User: The target is a DNA-binding GntR family transcriptional regulator from Actinomycetes.

Target sequence: MSVDSDGPEPIYRQIAAVITGRIADGTYAPNRLVPSEAAVCEEFGVSRRTARSAYQVLAEQGLVVTAPGKGTYVAPRQGSSKGKEH

Starting antibody Fv: VH: QVQLQESGPGLVKPSQTLSLTCSFSGFSLSDPFDTAGWIRQPSGKGLEWLAHILPFDLIVYNPSLKSRLTISKDTSKNQVSLKITSVTAADTAVYFCARESIGRPGFDDWGQGTLVTVSS VL: DIQMTQSTSSLSASVGDRVTITCRASQDGSHGFSWYQQKPGKAVKLLIYYADDLASGVPSRFSGSGSGTDYTLTISSLQQEDFATYFCLQTGTGQRTFGQGTKLEIK

Co-folded model of the target and the binder:
Amino acid sequence: MSVDSDGPEPIYRQIAAVITGRIADGTYAPNRLVPSEAAVCEEFGVSRRTARSAYQVLAEQGLVVTAPGKGTYVAPRQGSSKGKEH
Amino acid sequence: QVQLQESGPGLVKPSQTLSLTCSFSGFSLSDPFDTAGWIRQPSGKGLEWLAHILPFDLIVYNPSLKSRLTISKDTSKNQVSLKITSVTAADTAVYFCARESIGRPGFDDWGQGTLVTVSS
Amino acid sequence: DIQMTQSTSSLSASVGDRVTITCRASQDGSHGFSWYQQKPGKAVKLLIYYADDLASGVPSRFSGSGSGTDYTLTISSLQQEDFATYFCLQTGTGQRTFGQGTKLEIK
């Protein structure tokens, strides 16, 4: 997936949306790693600051968590009673 | 507890725009773990996914229909809507809305469906 | 684009039978594979997600298996209420693609 640097949406939000889509379709499962900031930089051709901003947005929404020394993971399915299994 | 209900016109003439609304309860699209989408089924046929709204206003359309589809939401009313332009008889189907939870791919709650017939 | 094939469109069986329904994806690598039950006049029901995880409220006689391109739904002892149409779904690669369905009919 590529980002549109000419469009009105900030690039870091576009990256957050791509990663969210991969979480939603099961490419990144709960309690599994998402790509590192460095891997996001490489995949999307963006600065480290932009990759970090994307993950900050995902973390603020509760979609990912960072474990020091281990990386960033898809957040566990807590706080949502509607998806009860797992 | 989770409930979804489709509302549509019943009958639409060819070349017009088909508009559908899904009203739901028991979840909210302001919750980043909850998403909604549209699926249709022509009589005696299989299921065809049409469109889906994901968090951060990410929208995904079935590529074969993308040029005719518009999905939108109204989070304050707990509604998601679909428009299909330039309809033909091939668009006659039962239309379902469904919820999909982030991190558990699959439509875990469905509406009962609403029949839309495209006929002169 | 991923295409899903359910090799059997209709299957006849008796109460008590062990039934298997298969689905094949055109590409390896799906992470979001699920199975659904559809009965006339009823809402479609999720049975299995992540290929082998039983959804809430689904009887334990239902199970799923498979990985890569080949997936199976099994009903270990068919009950009267299980006569329905069954669909698979793959949600990998940003699309959602249903199989064409398998109608399970009483013999």

Expert: All structures and outcomes here are computed predictions, untested by experiment.

User: Antibody residues are marked HC or LC, numbered sequentially along each chain. The first round changes HC Pro55 to Gln, LC Tyr50 to Met and LC Thr91 to Lys. On the target, the proline touches Thr20, the tyrosine lies against Ala29 and Pro30, and the threonine hydrogen-bonds to the Asp25 backbone. What's the predicted effect on binding?

Expert: Negative. The variant cannot be placed reliably on the target. Trading a rigid proline, an aromatic ring and a short hydrogen-bond donor for flexible chains may loosen the fit. The starting design remains the current lead.

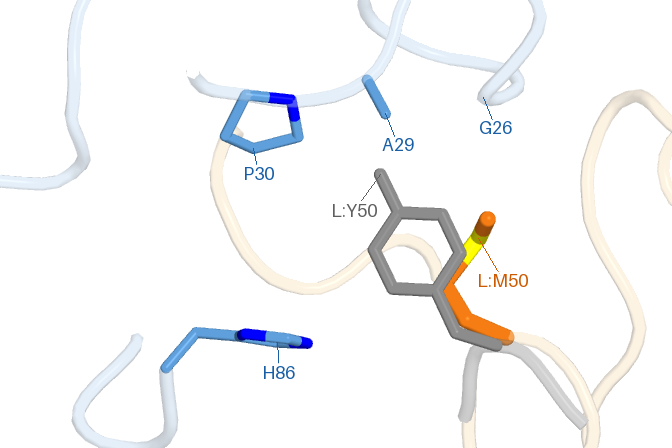
LC Tyr50 to Met, overlaid on the earlier pose, with the old side chain gray, the new one orange and target Gly26, Ala29, Pro30 and His86 blue. Only one of the repeated predictions is pictured each time, with dashes for its possible hydrogen bonds; a bond that most other predictions lack is treated as absent in the text.

User: Is predicted binding lower or higher after LC Thr91 to Ala alone, removing the hydroxyl that bonds to target Asp25?

Expert: Neither; essentially the same. Alanine still touches Asp25, and LC Arg96 gains a hydrogen bond to the target's Ala24 backbone, possibly compensating. The substitution is not kept.

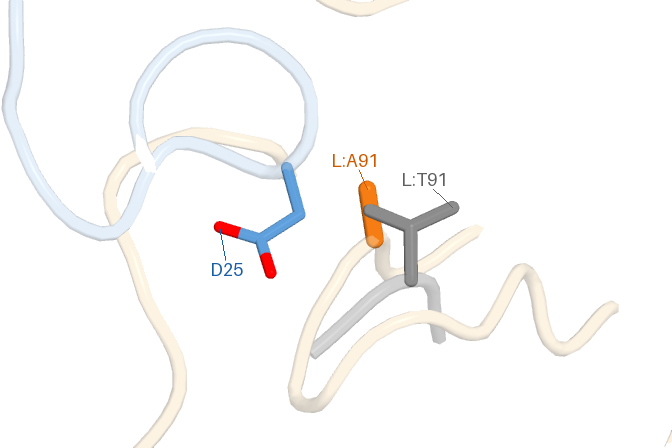
LC Thr91 to Ala, with target Asp25.

User: How would HC Phe27 to Tyr, HC Ile102 to Val and LC Gly32 to Asn change the interaction? The phenylalanine has no stable contact, the isoleucine meets target Ala24 and Leu63, and the glycine grazes Asp25.

Expert: They are predicted to weaken it, so none is kept. No dependable pose emerges, leaving the cause unclear.

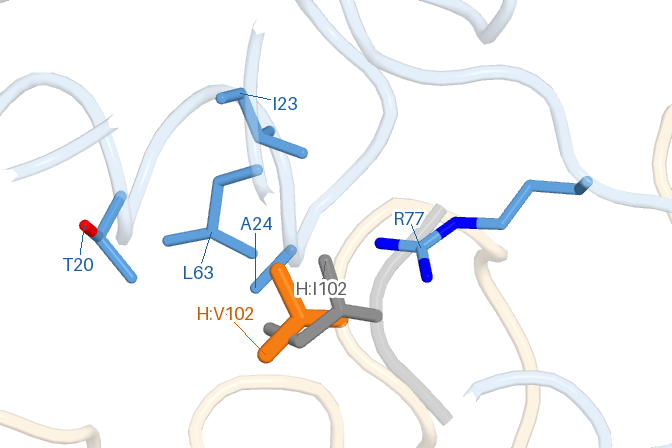
HC Ile102 to Val, with target Thr20, Ile23, Ala24 and Leu63.

User: Would a variant with HC Phe33 to Val and HC Pro55 to Trp be preferred over the current lead? The old residues touch target Gly62 and Thr20, respectively.

Expert: No, the current lead is predicted to bind better and stays. The variant's placement is uncertain. Shrinking one side chain while enlarging the other may spoil the shape match.

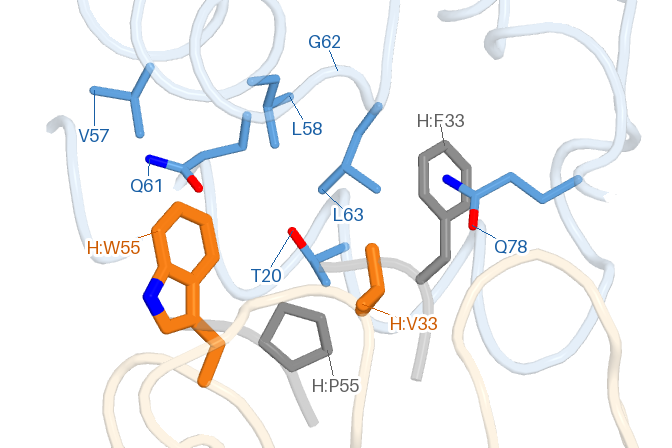
HC Phe33 to Val and HC Pro55 to Trp, with target Thr20, Gln61 and Gly62.

User: Next come HC Leu58 to Tyr, HC Ile102 to Val and HC Gly103 to Leu. The leucine skims target Ala17 and Gly21, the isoleucine contacts Ala24 and Leu63, and the glycine brushes Ile23 and Pro30. What's the predicted effect on binding?

Expert: Positive, and this becomes the current lead. Tyrosine rests against target Met1, Ala17 and Gly21, valine adds Thr20 and Ile23 to isoleucine's contacts, and leucine reaches Arg77. Fuller coverage of the target helix probably helps, though no single substitution can take the credit.

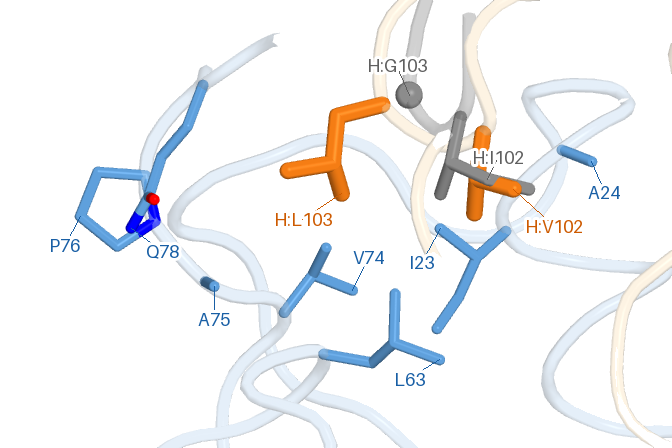
HC Ile102 to Val and HC Gly103 to Leu, with target Ile23, Ala24 and Leu63.

User: HC Phe56 nestles among the target's helical residues Arg13, Ala16, Ala17, Thr20, Val57, Leu58 and Gln61. Is predicted binding lower or higher after HC Phe56 to Tyr?

Expert: Lower, so phenylalanine stays. There is no trustworthy pose to inspect, but the added hydroxyl may be hard to accommodate in this design. Burying a polar group costs energy unless it finds a partner.

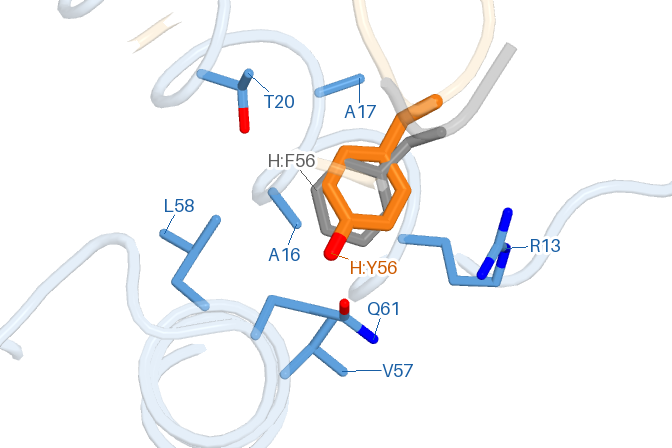
HC Phe56 to Tyr, with target Ala16, Ala17, Val57 and Leu58.

User: HC Pro105 sits against target Ala24, Asp25 and Gly26. How would HC Pro105 to Ala change the interaction?

Expert: It is predicted to strengthen it greatly, and is carried forward. Alanine keeps only the Asp25 contact, while LC Ser30 now touches target Thr27 and hydrogen-bonds to its backbone. Removing the rigid ring may let the antibody loops settle better around the end of the helix.

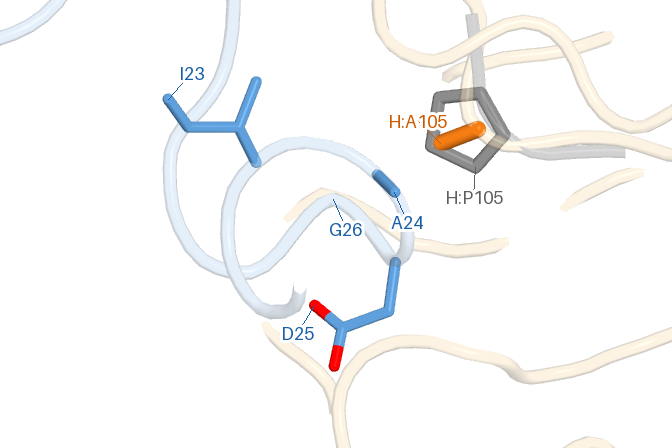
HC Pro105 to Ala, with target Ala24, Asp25 and Gly26.

User: Would HC Phe56 to Tyr with LC Arg96 to Trp be preferred? The phenylalanine lies between the target helices bearing Ala17 and Val57, and the arginine only grazes Ala24 and Asp25.

Expert: No, the current lead is expected to bind better and stays. Tryptophan meets target Asp25, but tyrosine holds only Ala16, Ala17 and Val57, and LC Ser30 loses target Thr27. New LC contacts with target Asp25 and Gly26 apparently fail to compensate.

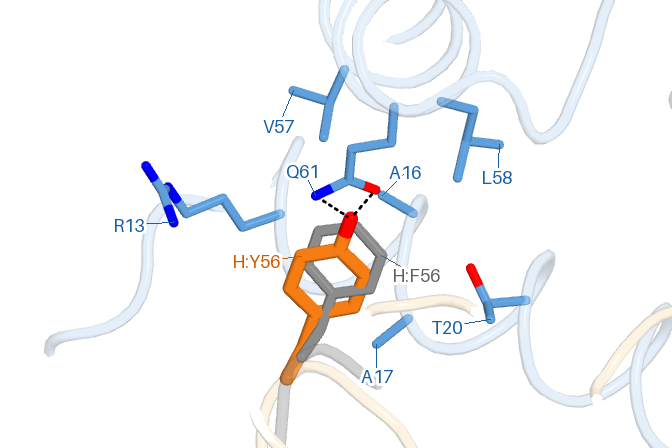
HC Phe56 to Tyr, with target Arg13, Ala17, Thr20 and Val57.

User: Now take HC Phe56 to Tyr and LC Arg96 to Trp with LC His31 to Thr. The histidine touches target Ala29 and shares a backbone hydrogen bond with Gly26. What's the predicted effect on binding?

Expert: Negative, so none is kept. Threonine bonds to the backbones of target Gly26 and Thr27, and tryptophan touches Asp25. However, tyrosine lacks phenylalanine's contacts with target Arg13 and Leu58, and LC Ser30 again loses its bond, which may outweigh the gains.

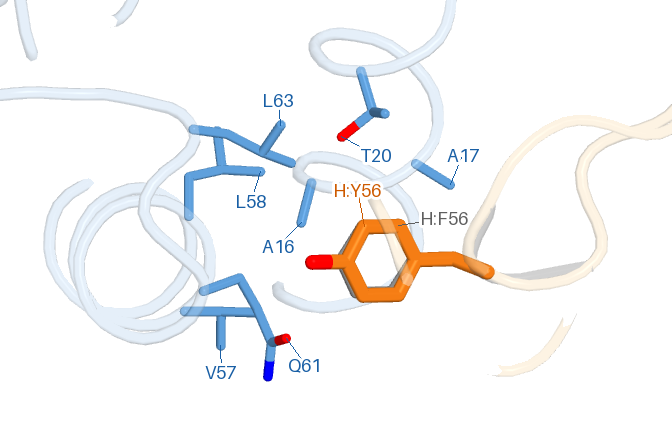
HC Phe56 to Tyr, with target Ala16, Thr20, Val57 and Leu58.

User: Is predicted binding lower or higher after HC Phe56 to Tyr and LC Arg96 to Trp together with HC Glu100 to Leu and LC Thr91 to Ala? The glutamate brushes target Ala24, and the threonine bonds to the Asp25 backbone.

Expert: Higher, and all four enter the current lead. Tyrosine hydrogen-bonds to target Gln61, tryptophan covers Ala24 and Asp25, and alanine touches Asp25, whose backbone now bonds to LC Ser30. Leucine makes no lasting contact.

The tyrosine and tryptophan pair fares worse by itself, so the difference lies with one or both added substitutions. They may let the rings seat better, giving the tyrosine hydroxyl a partner.

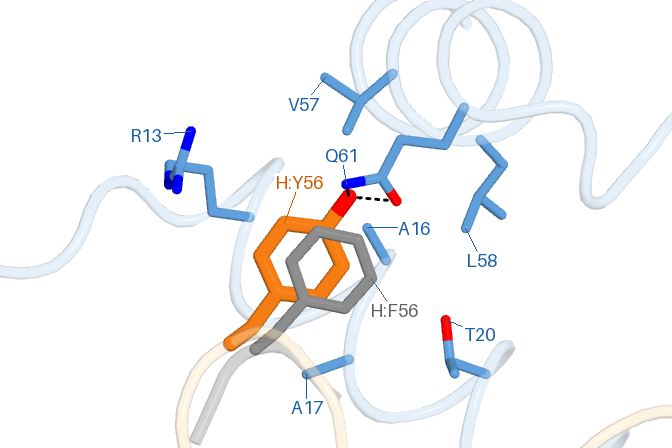
HC Phe56 to Tyr, with target Arg13, Ala17, Val57 and Gln61.

User: How would HC Leu54 to Gly, HC Tyr56 to Ser and LC Tyr49 to Asn change the interaction? The leucine touches target Ala24, the HC tyrosine bridges the helices, and the LC tyrosine, a framework residue, skims Arg77.

Expert: They are predicted to weaken it sharply and are dropped. The pose shifts, glycine loses target Ala24, serine scarcely reaches Ala17, and asparagine only skims Arg77. Stripping nonpolar bulk from CDR-H2 probably removes much of its grip on the helices.

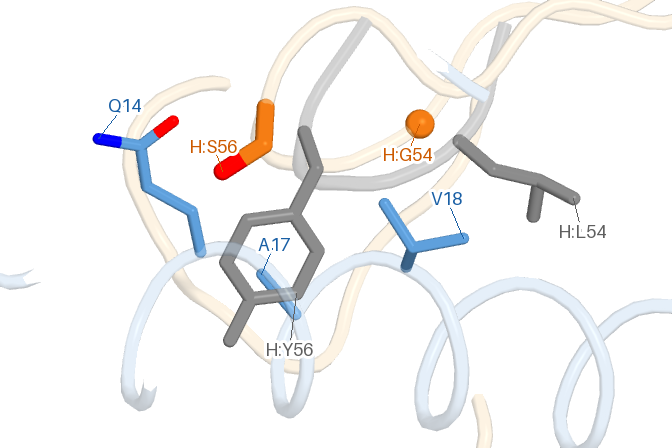
HC Tyr56 to Ser and HC Leu54 to Gly, with the old binder overlaid on the new pose and target Gln14, Ala17 and Val18.

User: Would HC Leu54 to Ile, HC Ala105 to Gln, LC Tyr49 to Asp and LC Tyr50 to Leu be preferred? In order, the old residues touch target Ala24, touch Asp25, graze Arg77, and cover Gly26, Ala29 and Pro30.

Expert: No, the current lead is predicted to bind far better and stays. Without a reliable pose, explanations are tentative: glutamine may crowd a spot suited to alanine, and leucine lacks tyrosine's flat face for the target loop.

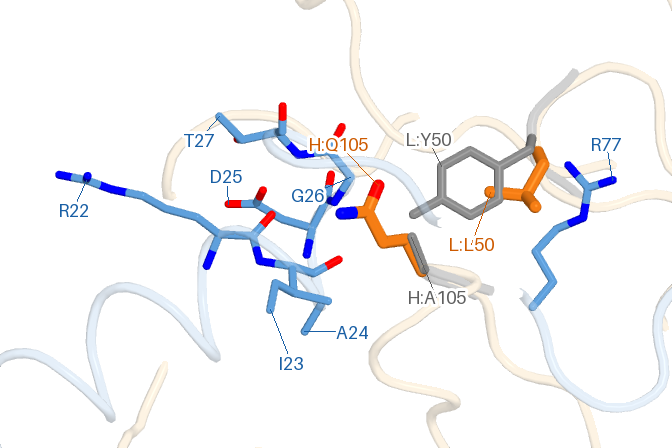
LC Tyr50 to Leu and HC Ala105 to Gln, overlaid on the earlier pose, with target Ala24, Asp25 and Gly26.

User: This round has HC Phe33 to Val, HC Leu103 to Tyr and LC Ser30 to Ala. The phenylalanine contacts target Gly62, Leu63 and Gln78, the leucine lightly touches Ile23, Pro30 and Val74 through Gln78, and the serine bonds to the Asp25 backbone. What's the predicted effect on binding?

Expert: Strongly negative, so the current lead stands. The new tyrosine bonds to the target's Gly62 backbone and meets Arg77, but valine and alanine make only glancing contacts, and HC Tyr56 loses its bond to target Gln61. The lost packing and hydrogen bonds plausibly outweigh the new ones.

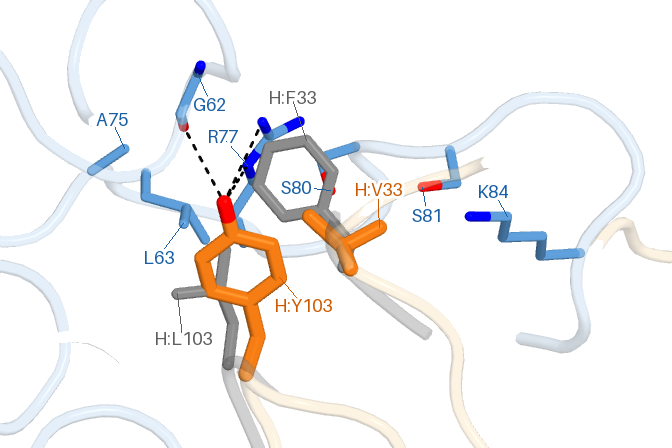
HC Leu103 to Tyr and HC Phe33 to Val, with target Gly62, Leu63 and Arg77.

User: Is predicted binding lower or higher after HC Pro55 to Ile and HC Arg104 to Leu? The proline touches target Thr20, and the arginine hydrogen-bonds to the Gln78 backbone.

Expert: Higher, and both are kept. Isoleucine retains target Thr20, and leucine brushes Arg77. The pose shifts, bringing HC Tyr58 onto target Met1 and Val18, and HC Leu103 onto target Pro30. Removing a positive charge near Arg77 may ease repulsion, though neither substitution is tested alone.

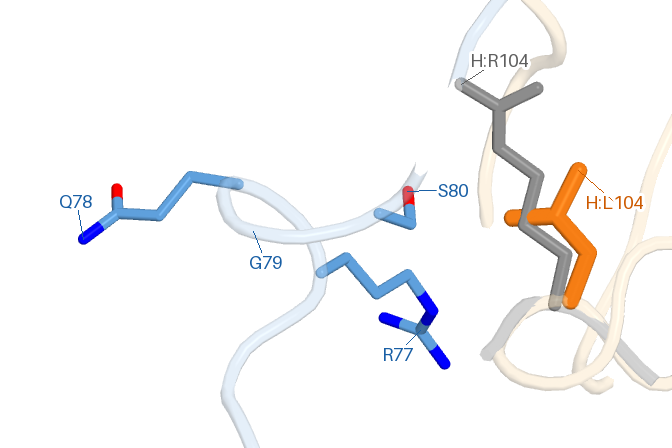
HC Arg104 to Leu, with target Arg77, Gln78 and Ser80.

User: How would HC Leu54 to Lys, HC Tyr56 to Gln, LC Gly32 to Tyr and LC Tyr49 to Arg change the interaction? In order, the old residues touch target Ala24, span Arg13, Ala16, Ala17 and Val57, graze Asp25 and Gly26, and lean on Arg77.

Expert: They are expected to weaken it severely, and none is kept. No clear pose emerges. Polar side chains probably suit the largely nonpolar helical patch poorly, and the new arginine could repel target Arg77.

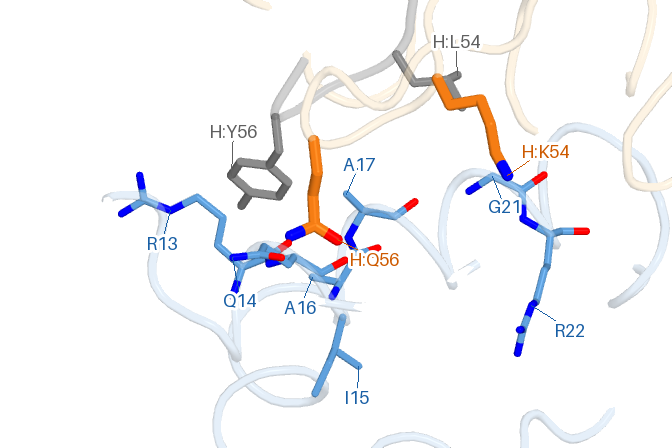
HC Tyr56 to Gln and HC Leu54 to Lys, overlaid on the earlier pose, with target Arg13, Ala16, Ala17 and Gly21.

User: Would HC Ser30 to Asp, HC Asp31 to Thr and HC Ile59 to Lys be preferred? None of the old residues contacts the target consistently.

Expert: Yes, this variant is predicted to bind better and becomes the current lead. Of the new residues, only aspartate even grazes the target, at Gln61. Elsewhere, HC Phe33, HC Tyr56 and HC Leu103 gain target Gln61, Glu9 and Leu63, respectively, while contacts with Val57 and Met1 drop away. These changes don't clearly explain the gain, which may be indirect.

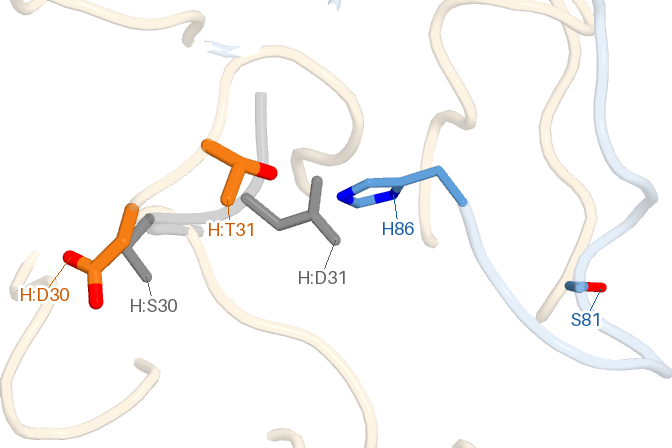
HC Asp31 to Thr and HC Ser30 to Asp, with target Ser81 and His86.

User: Consider HC Phe33 to Leu, HC Asp108 to Ser, LC Tyr49 to Asp and LC Gly92 to Leu. The phenylalanine covers target Gln61 through Leu63, the aspartate skims Ser80 and Lys82, the tyrosine rests on Arg77, and the glycine brushes Asp25. What's the predicted effect on binding?

Expert: Strongly negative, so none is kept. LC Asp49 forms a salt bridge with target Arg77, but HC Leu33 holds only target Leu63, and HC Leu103 loses target Pro30 and Leu63. The other new residues make little or no contact. The charge pair seemingly cannot repay the lost packing.

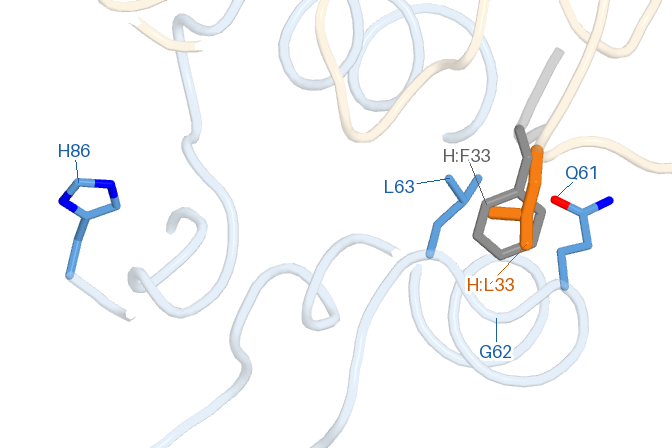
HC Phe33 to Leu, with target Gln61, Gly62 and Leu63.

User: Which design is best overall?

Expert: The lead from round sixteen, which has a confidently modelled interface and is predicted to bind far better than the start.

Its sequence: VH: QVQLQESGPGLVKPSQTLSLTCSFSGFSLDTPFDTAGWIRQPSGKGLEWLAHILIYDYKVYNPSLKSRLTISKDTSKNQVSLKITSVTAADTAVYFCARLSVLLAGFDDWGQGTLVTVSS VL: DIQMTQSTSSLSASVGDRVTITCRASQDGSHGFSWYQQKPGKAVKLLIYYADDLASGVPSRFSGSGSGTDYTLTISSLQQEDFATYFCLQAGTGQWTFGQGTKLEIK

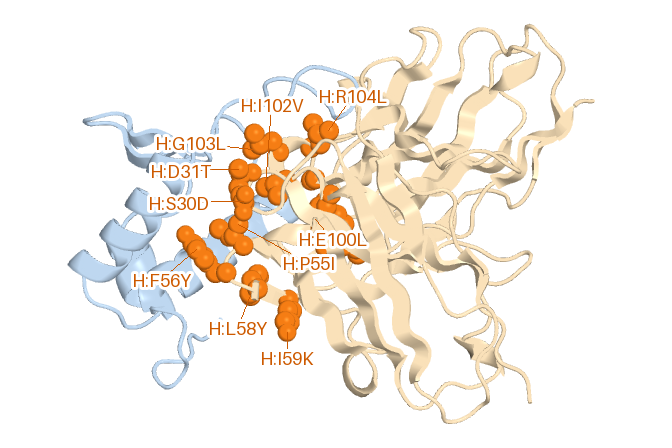
The final complex, with the target pale blue, the binder pale orange and side chains that differ from the start as orange spheres.

User: What does this target want from a binder?

Expert: The predictions favor aromatic and aliphatic coverage of its helical face: HC Tyr56 and HC Tyr58 around target Ala17, HC Ile55 on target Thr20, and HC Val102 on target Ile23 and Ala24. Tyrosine at HC 56 is favored only with supporting substitutions. Flat rings appear to suit the loops, with HC Phe33 at target Gly62 and LC Tyr50 at target Ala29 and Pro30.

Around target Asp25 and Gly26, they favor small side chains, most clearly HC Ala105, alongside the ring of LC Trp96 and hydrogen bonds from LC Ser30 and LC His31 to the target backbone. Target Arg77 is flanked by HC Leu103, HC Leu104 and LC Tyr49, while LC Asp53 and HC Asp109 pair with target Arg77 and Lys82, respectively.

Although the evidence comes mostly from combined substitutions, the predictions favor avoiding smaller residues at HC 33, small or flexible polar ones at HC 54 and HC 56, bulk at HC 105, and loss of the rings at LC 49 and LC 50.